Researcher: The target is a pentatricopeptide repeat-containing protein from Rotaria: MVKGYVGNEMFEKALDLFEQIHLSLTSVIYAIVFNACAKLCNDRAMKIGKKLLAEMPENYRNNNITSTSAIDMLMKFGDVESAERMFRSIKAKGTNIYGALMNGYNLNGESWKCFKIFEEMKEKDIIPDEIAWNVLIGACSKKQDSNTKRVD

The starting minibinder is: MTEKEKKKRKKLIYALQAALMVAAHEDGDEKAEEYADILVEESPDPDILKELQKTLKENPEKAPEFVDKILEQ

The predicted pose of the binder on its target:
């Protein structure tokens, strides 16, 4: 269903307005623009989203909402390596950031990496919330499907 | 920066925020209400965004008009 067709026009208008603004924005606006870029996922959105992330003040990387959105955007672009670098650069990681990385692995066919991330969460005493558990369950399903396809 | 330039930039930021709020709502984004709450809370002069937030709940077909309304001020 093309439910978001009208929303895409407003996302494009948001990017037009963003390009007219030449100064940094608040961390939450960065997060929402990252989400818009991820939703559009066309060549323009990828260029704008990556440029915005590169220009974002370093201290905004410690905002969990903004960093979660950035990782999700990069994973939806298929840029797993950049998402991993972003993830490693974050000092105080909440469960949402871990969930975004693991969900990104599932989206990009690297679900086996989710289990390594889960081990890291356990080592750091970070308790998965419901969203993170659902992502881990999804990773198990994809691993089971892969093993089933391997007859013998 | 002149007062005229500050007013234009403030207007563009509010228009961007409004466009993002409308787009997230129309997309059915589960986080749309959370983003709207944060944008309103962080705004130093949130009246127009609060009105937009109410419009999105009560009369959403009117919400896109807010972007143009802000730009025309």
């Amino acid at each position: 269903m093309v439910k978001g067709y009208v929303g895409n026009e407003m996302f494009e208008k948001a990017l037009d307005l963003f390009e007219q603004i030449h100064l940094s924005l608040t961390s939450v606006i960065y997060a929402i623009v990252f989400n818009a870029c991820a939703k559009l996922c066309n060549d323009r959105a990828m260029k704008i989203g990556k440029k915005l992330l590169a220009e974002m003040p370093e201290n905004y990387r410690n905002n969990n909402i903004t960093s979660t959105s950035a990782i999700d955007m990069l994973m939806k672009f298929g840029d797993v390596e950049s998402a991993e670098r972003m993830f490693r650069s974050i000092k105080a990681k909440g469960t949402n950031i871990y969930g975004a990385l693991m969900n990104g692995y599932n989206l990009n066919g690297e679900s086996w990496k989710c289990f390594k991330i889960f081990e890291e969460m356990k080592e750091k005493d970070i308790i998965p919330d419901e969203i993170a558990w659902n992502v881990l369950i999804g990773a198990c399903s994809k691993k089971q499907d892969s093993n089933t396809k391997r007859v013998d | 920066m002149t007062e005229k330039e500050k007013k234009k930039r403030k207007k563009l930021i509010y228009a961007l925020q409004a466009a993002l709020m409308v787009a997230a709502h129309e997309d059915g984004d589960e986080k749309a209400e959370e983003y709207a709450d944060i944008l309103v809370e962080e705004s130093p002069d949130p009246d127009i965004l609060k009105e937009l937030q109410k419009t999105l709940k009560e009369n959403p077909e009117k919400a896109p008009e807010f972007v143009d309304k802000i730009l025309e001020q």

Modeller: Every structure and change in binding here is a prediction, not a measurement.

Researcher: Rate the binder swaps L16F/A23G: do they help, hurt, or make no difference?

Modeller: They help greatly in the prediction, and this mutant becomes the incumbent. The starting design has no reliable pose, but now binder Phe16 sits among target Ala14, Leu17, Phe18, Leu23, Leu25, Ile29 and Val33. Further along helix 1, binder Gly23 grazes target Gly7, Met10 and Phe11. The ring probably fills a hydrophobic pocket while glycine permits a close approach, though their contributions can't be separated.

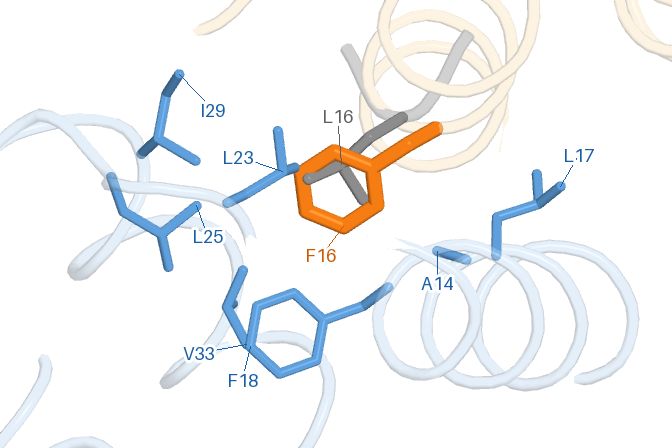
L16F beside target Leu17, Phe18 and Val33, with the old side chain gray, the new one orange and target residues blue. Throughout, dashed lines are the polar contacts of just the one model drawn; a bond that most other predictions lack is treated as absent in the text.

Researcher: Is the H25F/L39A mutant a weaker or stronger partner for the target?

Modeller: Far weaker, by prediction, with no dependable pose. Binder His25 only brushes target Lys3, whereas Leu39, on binder helix 2, rests against target Ile29 and Ile32. Shortening it may remove hydrophobic support.

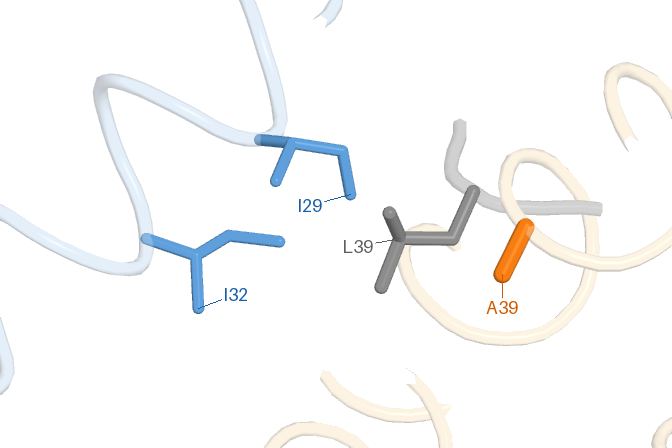
L39A beside target Ile29 and Ile32.

Researcher: Is binding gained or reduced with A19L/G23A?

Modeller: Predicted binding is sharply reduced, and the pose becomes uncertain. In the incumbent, Ala19 meets target Ala14, and Gly23 lies close to target Gly7, Met10 and Phe11. Both swaps add bulk where there seems to be little room.

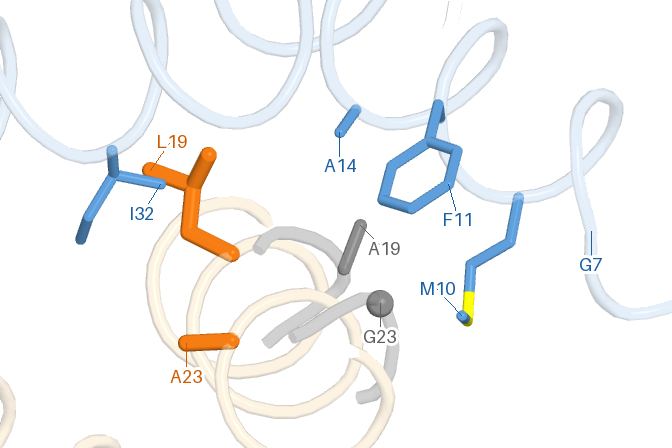
A19L/G23A near target Gly7, Met10, Phe11 and Ala14.

Researcher: Is binding preserved in the K31Y/Y35W mutant?

Modeller: No, it's predicted to fall. Tyr35 on binder helix 2 touches target Ile32 and hydrogen-bonds to target Asn35. Tryptophan, lacking the hydroxyl, keeps only Ile32. Binder loop residue 31 goes from no steady contact to skimming target Ile131, while some helix 1 packing disappears.

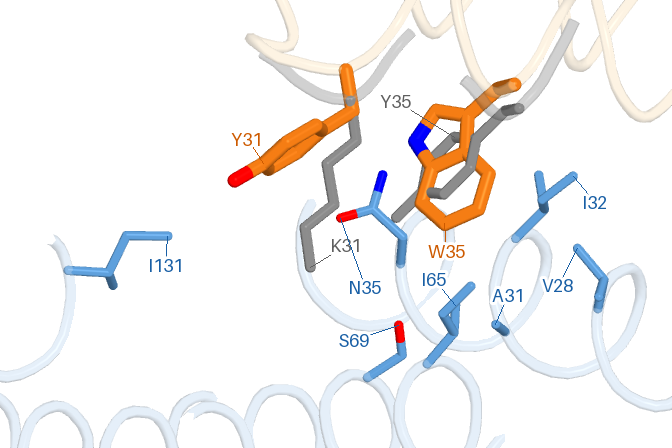
K31Y/Y35W near target Ile32, Asn35 and Ile131.

Researcher: Rate R9N/A19S: helps, hurts, or neutral?

Modeller: Helps, as modelled, so both swaps carry forward. Binder Asn9 keeps arginine's hydrogen bond to the backbone of target His22 and also packs against that loop residue. Binder Ser19 touches target Ala14, as alanine does. The shorter asparagine may fit the loop better, but neither swap is tested alone.

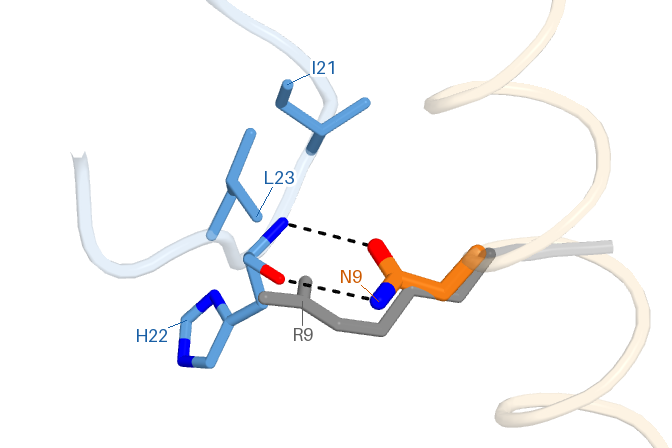
R9N beside target Ile21, His22 and Leu23.

Researcher: Does L12V/E26Q make a weaker or stronger partner?

Modeller: Weaker, the prediction suggests. Binder residue 12 shifts from target Ile21 to Leu17, binder residue 26 adds target Gly7 to its Val6 contact, and binder Pro64 reaches target Met10. However, binder Asn9 loses its hydrogen bond, which may outweigh the new packing.

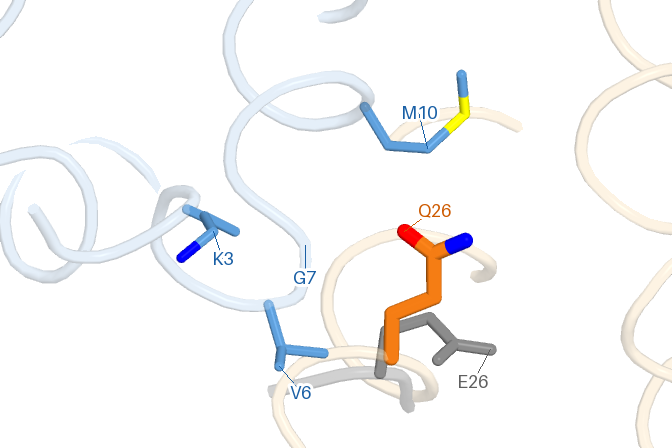
E26Q near target Val6 and Gly7.

Researcher: Is binding gained or reduced with L20R/D68S?

Modeller: Greatly reduced in the prediction, leaving no convincing pose. Binder Leu20 lies against target Ala14 and Ile32, a nonpolar setting that probably resists arginine's charge. The other swap removes the salt bridge between Asp68, on binder helix 4, and target Lys13.

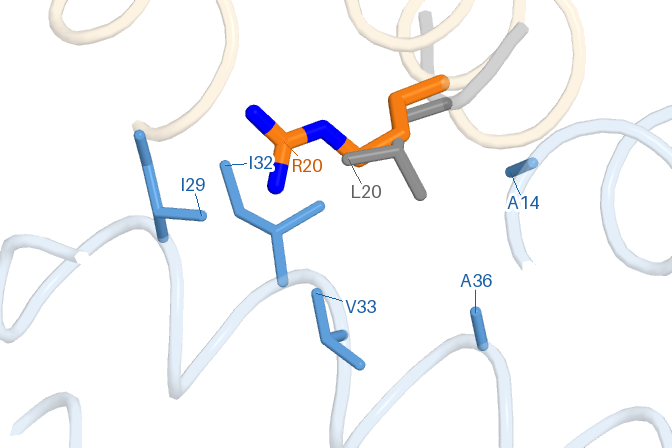
L20R laid onto the incumbent's pose, near target Ala14, Ile32 and Val33.

Researcher: Is binding preserved with K11R/I13E?

Modeller: No, computed binding drops steeply. Neither lysine nor arginine at binder position 11 makes steady contact. Binder Ile13 touches target Ile21 and Leu23, but glutamate keeps only Leu23. A carboxylate is costly to strip of water, so it likely suits this greasy patch poorly.

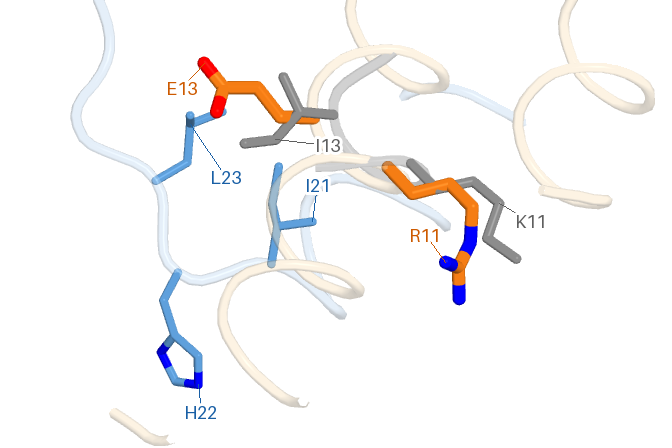
K11R/I13E with target Ile21, His22 and Leu23.

Researcher: How does A24F/D68F rate: helpful, harmful, or neutral?

Modeller: Helpful, by prediction, and it becomes the incumbent. Binder Ala24 hardly reaches target Phe11, whereas Phe24 spreads across target Phe11, Ile32, Asn35, Ala36 and Lys39, plausibly filling vacant space. Binder residue 68 trades its salt bridge for packing against target Met10. Elsewhere, binder Asp29 gains a salt bridge to target Lys39, and binder Phe16 loses target Ile29. Either swap could drive the gain.

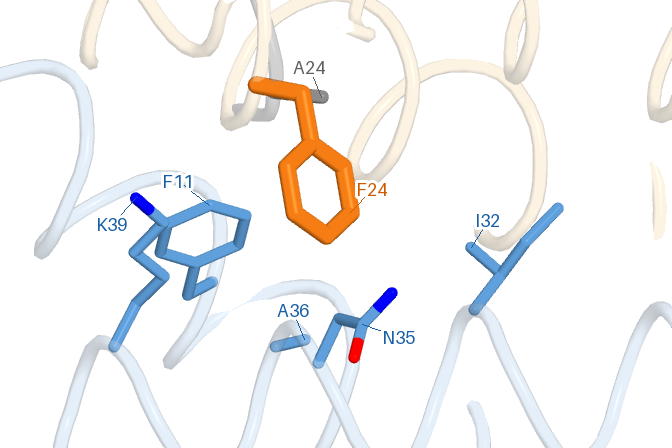
A24F beside target Phe11, Ile32, Asn35, Ala36 and Lys39.

Researcher: Is the F16Y/E42R mutant a weaker or stronger partner?

Modeller: Much weaker, as modelled, with no trustworthy pose. Tyrosine would push a polar hydroxyl into the hydrophobic pocket around binder Phe16. On binder helix 2, arginine may disturb Glu42's fit against target Thr26 and Ile29.

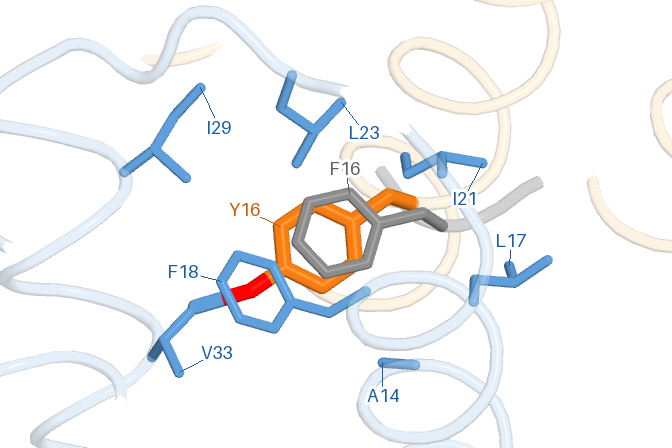
F16Y among target Leu17, Phe18, Ile21, Leu23 and Val33.

Researcher: Is binding gained or reduced with F16I/G23T?

Modeller: Heavily reduced, the prediction says, and again the placement is unreliable. Isoleucine probably can't fill the pocket as the flat ring of binder Phe16 does, and threonine may crowd target Gly7, Met10 and Phe11 where glycine just fits.

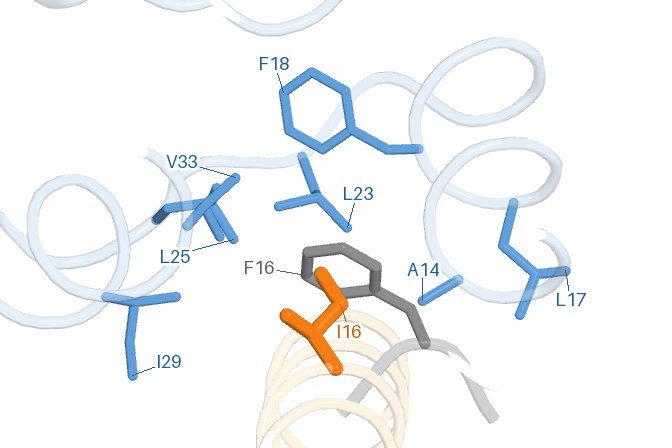
F16I among target Ala14, Leu17, Phe18 and Val33.

Researcher: Does the D27N/I38V mutant preserve binding?

Modeller: Yes, predicted binding is essentially preserved, and the incumbent stays. Binder Asp27 touches target Phe11 and forms a salt bridge with target Lys39, while asparagine only skims target Gly4, Gly7, Asn8 and Phe11. On binder helix 2, Val38 retains isoleucine's contacts with target Val28 and Ile32. That salt bridge seems dispensable, though a new contact between binder Pro64 and target Met10 may compensate.

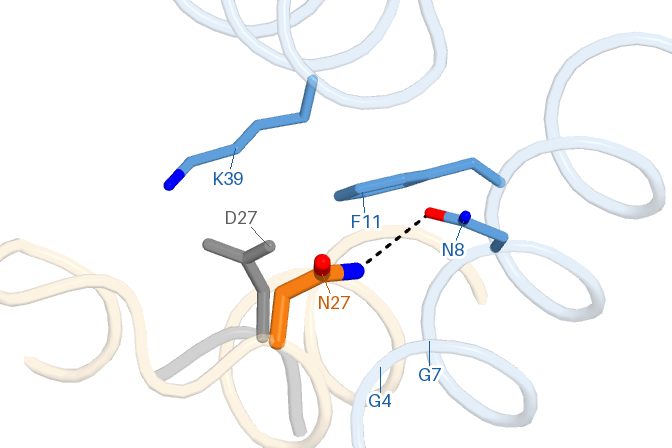
D27N near target Gly7, Asn8, Phe11 and Lys39.

Researcher: Rate K10L/L12Q: helps, hurts, or neutral?

Modeller: It's predicted to help, and both swaps join the incumbent. Binder residue 10 has no steady contact either way. Binder Gln12 gives up leucine's contact with target Ile21, lies against target Leu17 and hydrogen-bonds to target Gln20. That polar pairing is a plausible reason, although an indirect effect of K10L remains possible.

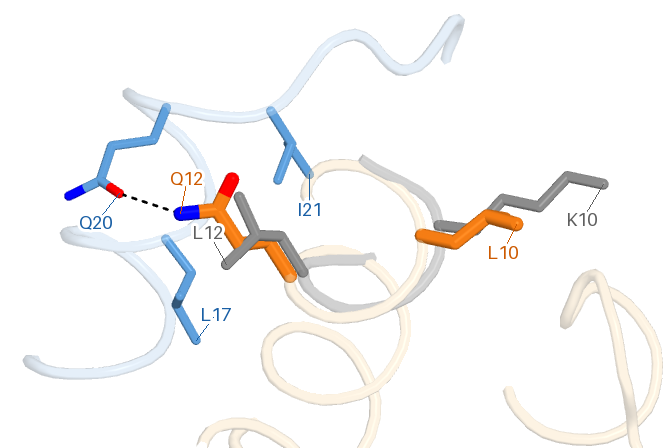
K10L/L12Q with target Leu17, Gln20 and Ile21.

Researcher: Is P64Y/F68R a weaker or stronger partner?

Modeller: Weaker, it's predicted. On binder helix 4, Pro64 and Phe68 both rest on target Met10. Tyrosine moves to target Val6, and arginine forms a salt bridge with target Glu9. Nonpolar cover for Met10 may matter more, but binder Val67 picks up that contact, so the explanation is incomplete.

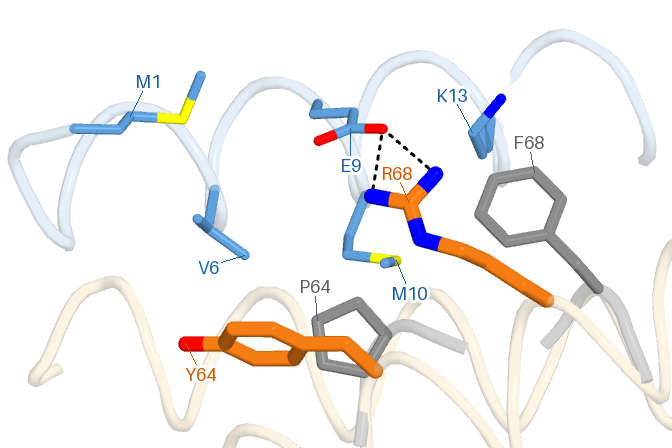
P64Y/F68R near target Val6, Glu9 and Met10.

Researcher: Is binding gained or reduced with Q12L/I13A?

Modeller: Reduced, as computed. Binder Leu12 touches target Gln20 and Ile21 but can't make glutamine's hydrogen bond. Binder Ala13 scarcely reaches target Ile21 and Leu23, which isoleucine covers, and binder Phe16 loses target Leu17 and Leu23. This patch seems to loosen despite small gains elsewhere.

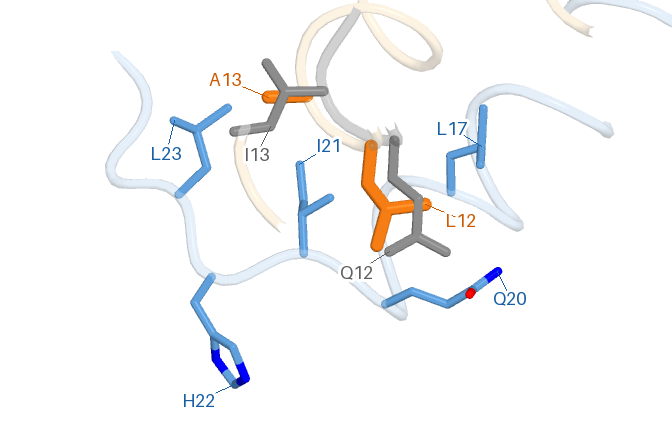
Q12L/I13A beside target Leu17, Gln20, Ile21 and Leu23.

Researcher: Is binding preserved in the Q12A/F24I mutant?

Modeller: No, it's expected to fall a long way. Binder Ala12 loses the hydrogen bond to target Gln20, and binder Ile24 keeps only target Phe11 from the ring's broad footprint. Binder Asp29 also loses its salt bridge to target Lys39. Both ends of helix 1 probably suffer.

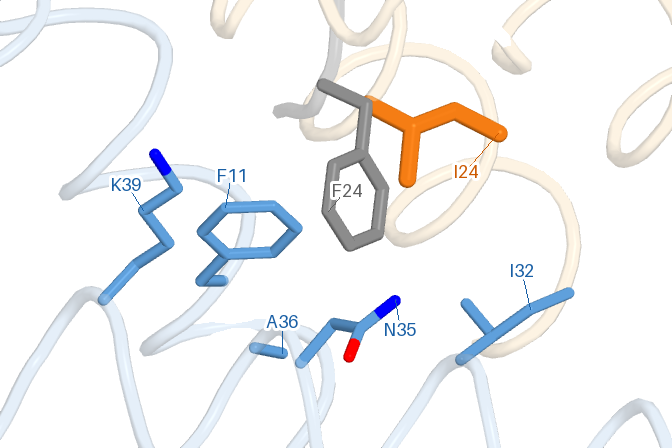
F24I near target Phe11, Ile32 and Lys39.

Researcher: Which design is best overall?

Modeller: The one carrying R9N/K10L/L12Q/L16F/A19S/A23G/A24F/D68F, which has a confidently modelled interface and is predicted to bind far better than the start: MTEKEKKKNLKQIYAFQASLMVGFHEDGDEKAEEYADILVEESPDPDILKELQKTLKENPEKAPEFVFKILEQ

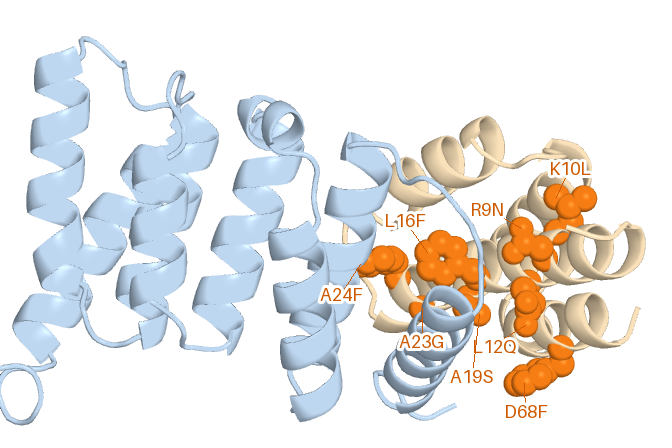
The final complex, with the target pale blue, the binder pale orange and side chains that differ from the start as orange spheres.

Researcher: What does this target want from a binder?

Modeller: The swaps come in pairs, so preferences at single positions are inferences. The predictions favor two phenylalanines on binder helix 1: Phe16 in the pocket around target Leu17, Phe18 and Val33, and Phe24 between target Phe11 and Ile32. Between those anchors, they favor a small residue at binder position 19, nonpolar Leu20, and glycine at 23. Earlier in that helix, Asn9 and Gln12 supply hydrogen bonds to target His22 and Gln20, while hydrophobic Ile13 covers target Ile21 and Leu23.

For support, they favor keeping binder Tyr35 for its hydrogen bond to target Asn35, aliphatic residues at binder positions 38 and 39 against target Ile32, and nonpolar ones at 64 and 68 over target Met10. On the binder, they argue against charge at 13 or 20, bulk at 19 or 23, trimming 13 or 39 to alanine, and replacing the anchor rings with isoleucine or, at 16, tyrosine.